How does a small protein grip a surface where greasy side chains sit beside polar groups? It has to shield the first from water while leaving the second either solvated or paired. That is the problem posed by a DUF732 domain-containing protein from Frankiaceae, whose site combines helices bearing aromatic and aliphatic residues with a stretch of loop.

The target sequence, possibly one domain of the full protein: MPASPTADSGDAADTGDAADTSTYVSQFRRQFPDLAEGKTDAQILSDGEADCSDMAASWKMVTPSMGQRYSLGSSTADQAVLYNIALLDMFALCPAR

The starting design, an 87-residue minibinder: VFDFLKKFLKKLGRGAEKLLKLFEELFRKNPDFVREVLKEAEKEGVDDAYTFFFVFRRLIKSRKLSKGERRDIFEFARDFIKIAMNQ

Folding the sequences together gives this model.
Amino acid sequence: MPASPTADSGDAADTGDAADTSTYVSQFRRQFPDLAEGKTDAQILSDGEADCSDMAASWKMVTPSMGQRYSLGSSTADQAVLYNIALLDMFALCPAR
Amino acid sequence: VFDFLKKFLKKLGRGAEKLLKLFEELFRKNPDFVREVLKEAEKEGVDDAYTFFFVFRRLIKSRKLSKGERRDIFEFARDFIKIAMNQ
């Protein structure tokens, strides 16, 4: 098998370091594989950035907004997923003010 | 330091009592980290939960934390977010 896996694909341009969003996407795919299934990196980032905007604007409304965004309801398990997504957002994606 | 914390939590409104208990629990396990976080937040004039979290995040990134300290601090962060989101 030829082993030149050098994907010069454009989506691999994400290999940056602490300052880029590829870390957020890879962690999202690892921690929430069912939610990541069928989504592009851009979709994952757009959803995460929307989470950040919600938290910056009003913590009161962030849970219902995220529930709609990720199609998660009010069960204890679904809520725990939302809290874990928000935690990842805040540590790996959301900009400081 | 704790006078600042009481004033800060008053500004956050609902959930302040739950947040105070969360800070007290972390303080018992990690007193120096909590003192440093509150000192930095006071210096920067932090008055909302979103901005406070970034002081927290910055200190985590700048410090050499043991595995146990890191676990305690991430559990605090998760619970902080839970309380903030359930207001």

All structures here, and all verdicts on whether a change helps, harms or preserves binding, come from computation rather than measurement. The binder meets the target mainly through its fourth and fifth helices. Each variant is made from the running best, initially the starting design, and compared with it.

What does Asp48Tyr/Lys82Phe do to the binder?

Result: The variant ranks lower and is set aside. Asp48, in a binder loop, forms a salt bridge with target Arg97, whereas tyrosine finds no lasting partner. Position 82 in helix 5 rests against target Tyr83 as either lysine or phenylalanine. The lost charge pair is the likelier cause, though the changes come together.

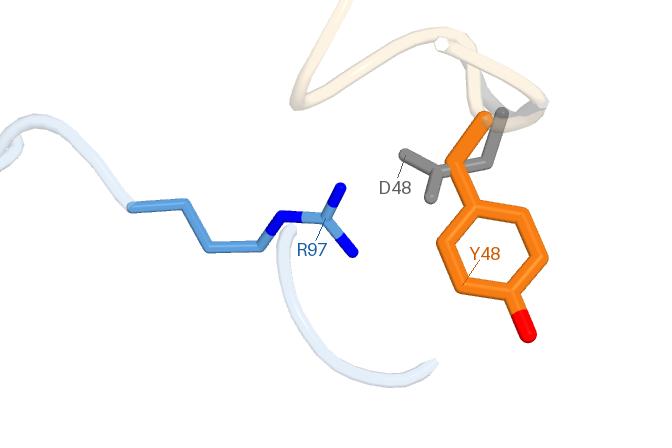
Asp48Tyr near target Arg97, with the old binder laid onto the new pose; old side chains are gray, new ones orange and target residues blue. Only one of the repeated predictions is pictured each time, with dashes for its possible hydrogen bonds; only those that persist from model to model count as bonds in the text.

How does Phe74Pro, in helix 5, fare?

Result: It is predicted to be severely damaging. Phe74 lies against target Phe91, and with proline the binder has no reliable placement. Proline removes the aromatic ring and a backbone hydrogen-bond donor, so both the contact and the helix may suffer.

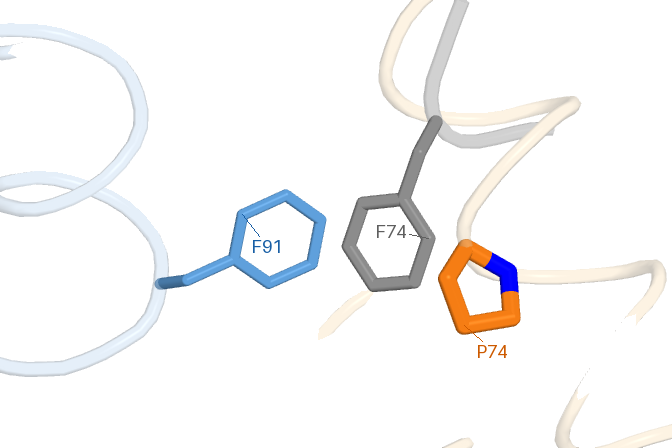
Phe74Pro beside target Phe91.

What follows from Ile60Leu, in helix 4?

Result: The modelled interface improves, and this becomes the running best. Both isomers touch target Phe91, while elsewhere binder Met85 trades packing against target Thr63 for Leu82. Leucine branches farther from the backbone, which may suit the helix or fit the ring better.

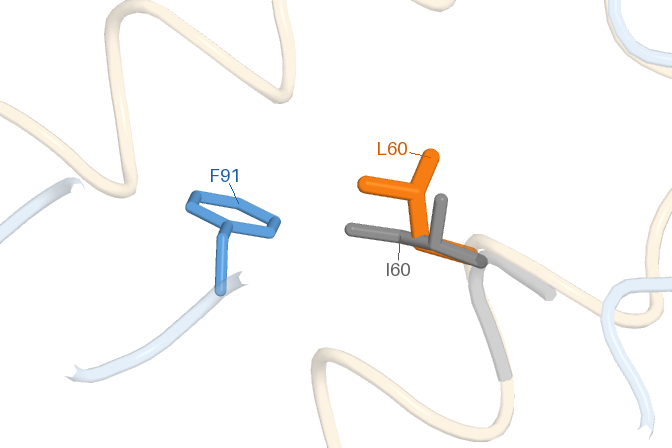
Ile60Leu beside target Phe91, with the old binder laid onto the new pose.

What about Phe54Leu/Arg57Met, in the same helix?

Result: The pair ranks far worse. In the running best, Phe54 covers target Met90, Cys94, Pro95 and Ala96, while Arg57 leans on target Phe91 and hydrogen-bonds to the backbone of Met90 and Phe91. The variant yields no trustworthy complex. Methionine cannot replace those hydrogen bonds, a plausible cause, but neither change is tested alone.

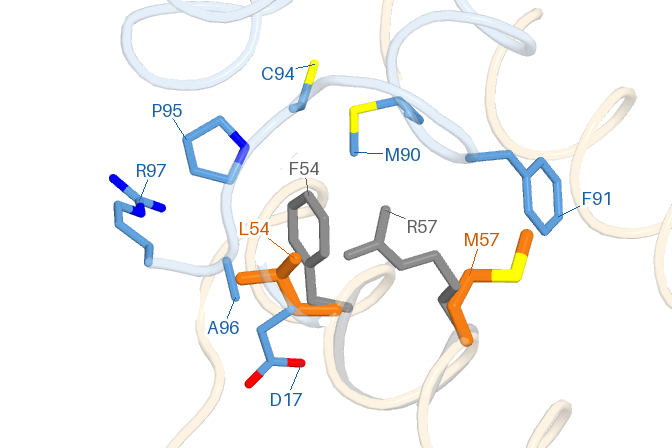
Phe54Leu/Arg57Met laid onto the earlier pose, near target Met90, Phe91 and Cys94 to Arg97.

Does Arg63Met, in a binder loop, make a difference?

Result: By the model, this variant is much less likely to bind. Arg63 has no persistent contact with the target, yet methionine leaves the binder's placement uncertain. The contacts do not explain this.

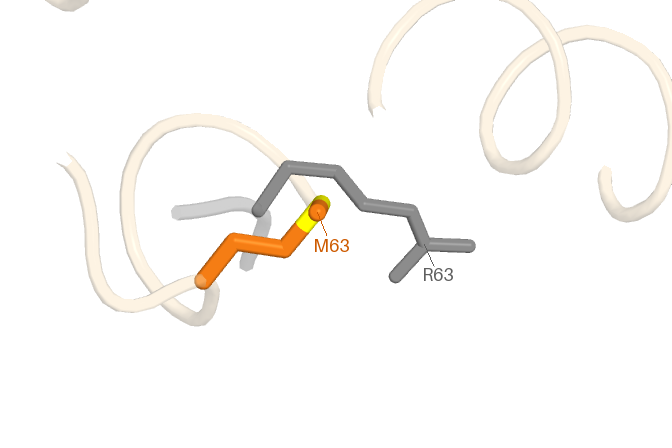
Arg63Met, with no target residue near enough to draw.

How does helix 4 take Phe53Leu/Phe54Val?

Result: The variant ranks higher, and both changes are carried forward. Phe53 touches target Met90 and Phe91, whereas Leu53 touches Trp59 and Met90. Val54 keeps only target Ala96 from the phenylalanine's broad footprint. Binder Phe56 now meets target Phe91 and binder Met85 regains target Thr63, although binder Arg57 loses its hydrogen bond to the Phe91 backbone. Smaller side chains may let the helix settle better, but the credit belongs to the pair.

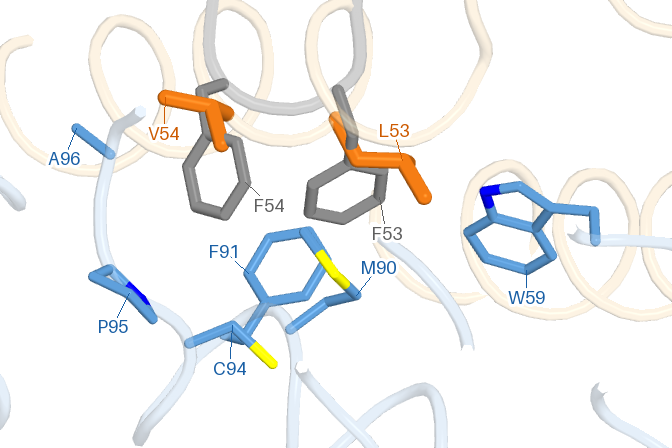
Phe53Leu/Phe54Val among target Trp59, Met90, Phe91 and Cys94 to Ala96.

What happens with Thr51Asp, early in helix 4?

Result: The change is predicted to be advantageous and joins the running best. Threonine only grazes target Arg97, whereas aspartate forms a salt bridge with it. A second carboxylate, alongside binder Asp48, probably complements this positive charge more fully.

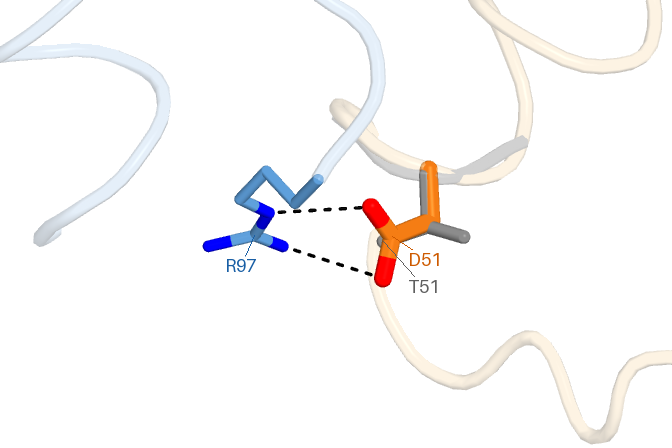
Thr51Asp beside target Arg97.

Where does Arg57Val/Ala84Glu rank?

Result: It ranks far lower. Beforehand, Arg57 hydrogen-bonds to the backbone of target Met90 and Cys94, and Ala84 in helix 5 sits against target Trp59. Afterwards no dependable binding arrangement emerges. Valine's side chain cannot make those bonds, and glutamate brings bulk and charge to an aromatic contact, so either could be responsible.

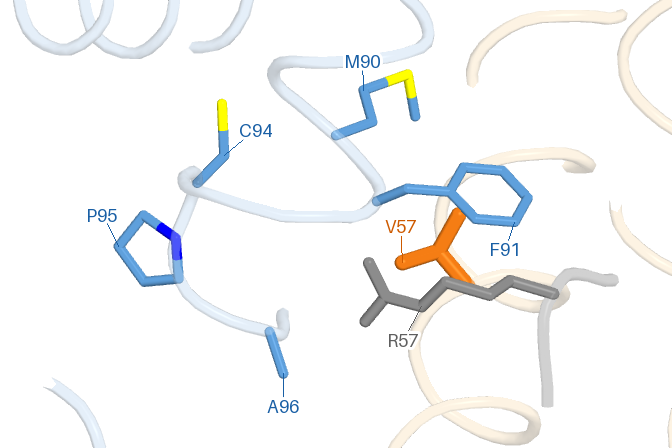
Arg57Val near target Met90, Phe91 and Cys94 to Ala96.

What is the effect of Asp47Thr, in the loop before helix 4?

Result: It is predicted to be tolerated, ranking about the same, and the running best stands. Neither residue holds a contact with the target, which suggests that this carboxylate, unlike its neighbours, adds little to the interface.

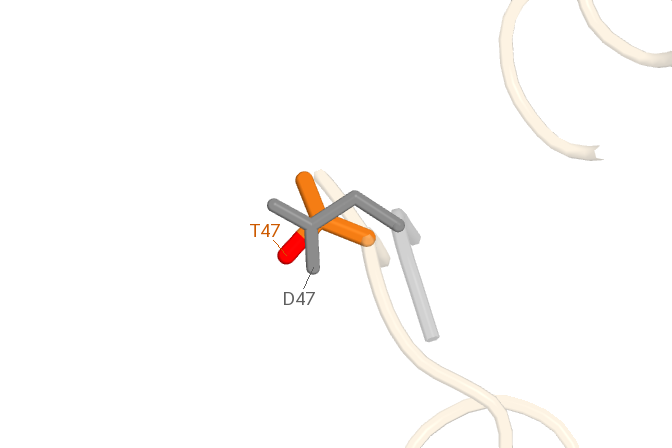
Asp47Thr, with no target residue within drawing range.

How does the design respond to Ala49Leu/Arg78Met?

Result: The modelled interface deteriorates sharply. Ala49 in helix 4 nestles against target Trp59, while Arg78 in helix 5 just brushes target Asn84 and Leu87. The variant cannot be placed with confidence. Leucine may crowd the tryptophan, though losing the arginine could also matter.

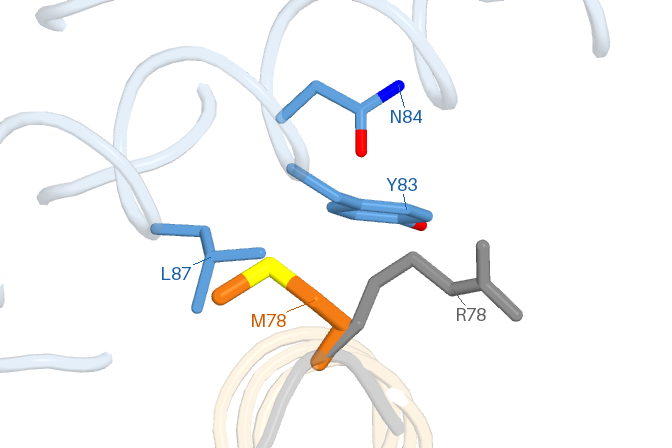
Arg78Met laid onto the earlier pose, near target Tyr83, Asn84 and Leu87.

What comes of Met85Phe, near the end of helix 5?

Result: This variant ranks worse. Met85 fits among target Trp59, Val62, Thr63, Leu82 and Tyr83, and its backbone hydrogen-bonds to Thr63. Phenylalanine adds target Met55, Met66 and Ala86 but gives up Leu82 and Thr63, hydrogen bond included. Binder Ile81 also picks up target Tyr83. Despite the new contacts, a rigid ring seems to suit this pocket less well than a flexible chain.

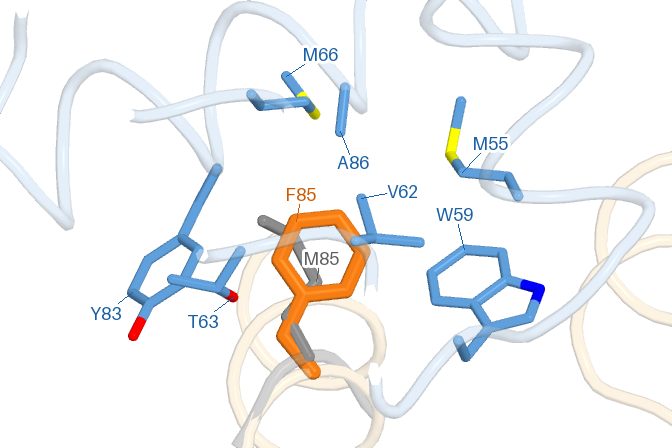
Met85Phe among target Met55, Trp59, Val62, Thr63, Met66, Tyr83 and Ala86.

What if helix 4 carries Arg57Glu?

Result: Binding becomes far less likely, by the model. Arginine lies on target Phe91 and bonds to the backbone of Met90 and Cys94, while glutamate gives no convincing complex. A carboxylate cannot donate hydrogen bonds to backbone carbonyls. This lone change supports the inference that losing Arg57 also hurts the pairs containing methionine or valine here.

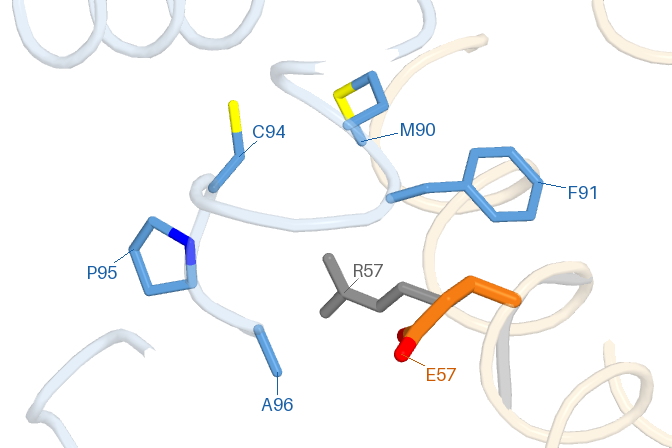
Arg57Glu laid onto the earlier pose, near target Met90, Phe91 and Cys94 to Ala96.

How does Lys82Val, in helix 5, compare?

Result: The ranking is essentially unchanged, and lysine stays. Valine keeps the contact with target Tyr83, and binder Met85 adds one with target Ala86. Position 82 apparently works through its hydrocarbon portion more than its charge, which fits the suspicion that Asp48Tyr drives the first variant's decline.

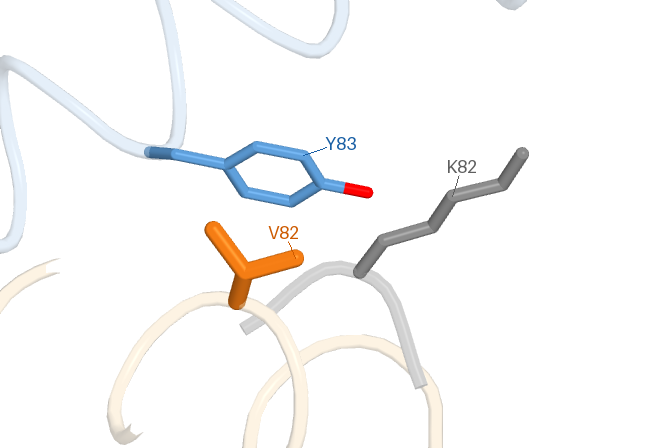
Lys82Val beside target Tyr83.

What does Met85Gln bring?

Result: A large drop in rank follows. Glutamine hydrogen-bonds to target Tyr83 and the backbone of Val62 and touches both, but loses methionine's contacts with Trp59, Thr63 and Leu82. Binder Ala84 also parts from target Trp59. The new bonds probably fail to repay the lost packing and the cost of taking an amide out of water.

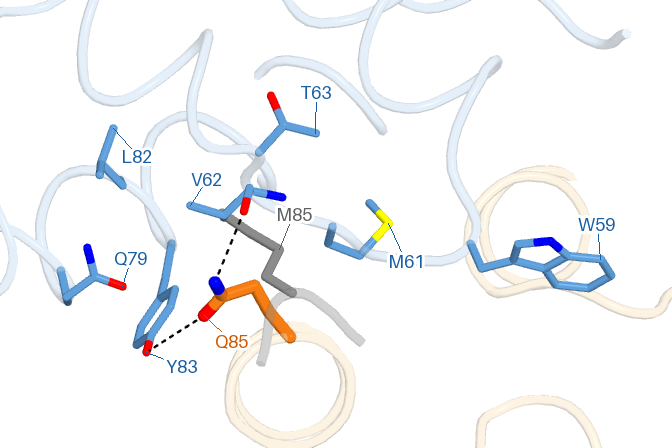
Met85Gln among target residues including Trp59, Val62, Thr63, Leu82 and Tyr83.

And Ala49Gly, in helix 4?

Result: The change is predicted to be strongly damaging. Alanine's methyl group presses on target Trp59, which glycine scarcely reaches. Binder Met85 also shifts, gaining target Met55 and Ala86 but losing Leu82 and both its packing and its hydrogen bond with Thr63. Glycine may leave a gap and loosen the helix.

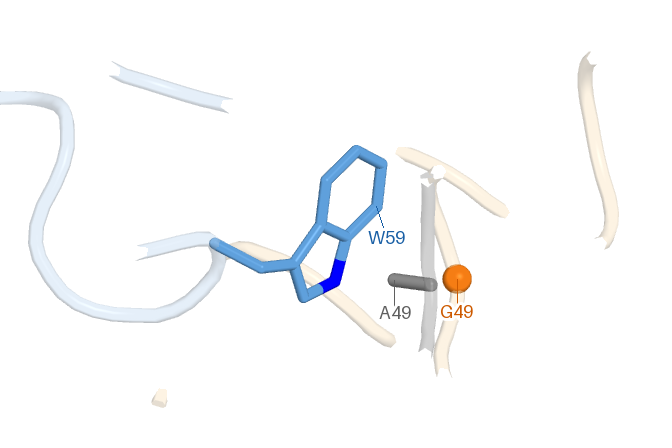
Ala49Gly beside target Trp59.

How does Leu26Phe/Val54Phe turn out?

Result: It ranks lower and is not kept. Position 26, in binder helix 2, has no stable target contact with either residue. Phe54 recovers target Met90, Cys94 and Pro95 in addition to Ala96. That wider footprint is not enough to help the pair: the ring may fit less well, or Phe26 may disturb the binder's own fold.

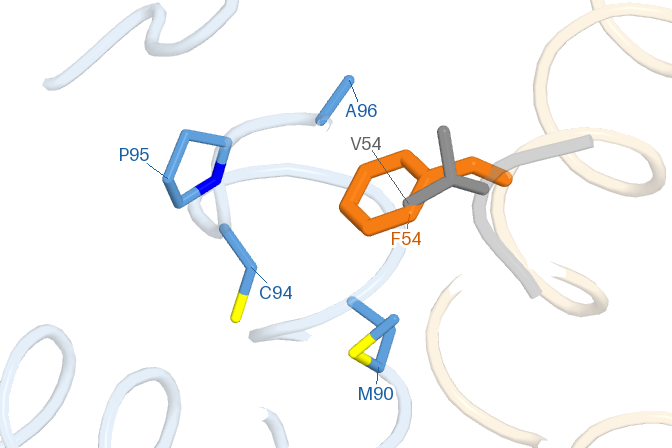
Val54Phe near target Met90, Cys94, Pro95 and Ala96.

The best design overall carries Thr51Asp/Phe53Leu/Phe54Val/Ile60Leu. It ranks far higher than the start, and its interface is predicted with confidence.

Its sequence: VFDFLKKFLKKLGRGAEKLLKLFEELFRKNPDFVREVLKEAEKEGVDDAYDFLVVFRRLLKSRKLSKGERRDIFEFARDFIKIAMNQ

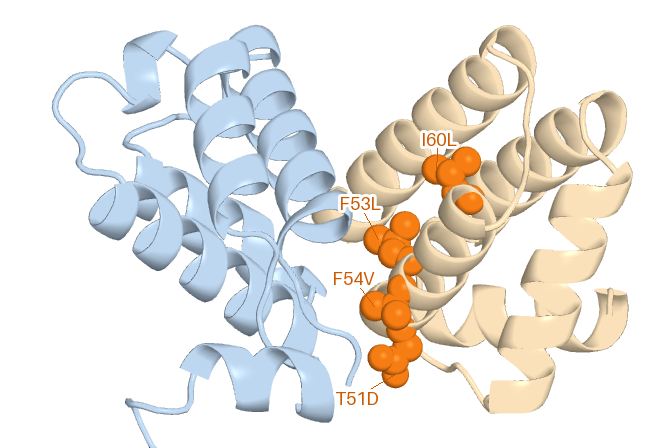
The whole final complex, with the target pale blue, the binder pale orange and side chains that differ from the start as orange spheres.

For this target, the predictions favor closely fitted hydrophobic side chains supported by specific polar contacts. Target Phe91 is surrounded by binder Phe56, Leu60, Phe74 and Ala77. Target Trp59 takes modest nonpolar partners in binder Ala49, Leu53 and Ala84, and leucine with valine at binder positions 53 and 54 is preferred to two phenylalanines. Binder Tyr50 spans the target's helices and loop, Ile81 covers target Ala86 and Leu87, and binder position 85 does best with flexible, nonpolar methionine.

On the polar side, the predictions favor binder Arg57 for donating hydrogen bonds to the target backbone, and Asp48 and Asp51 for pairing with target Arg97. Binder positions 47 and 82 show some latitude. The modelled outcomes argue against replacing Arg57, placing proline at 74 or glycine at 49, and using phenylalanine or glutamine at 85. They also warn against assuming that a binder residue without target contacts, such as Arg63, is free to change.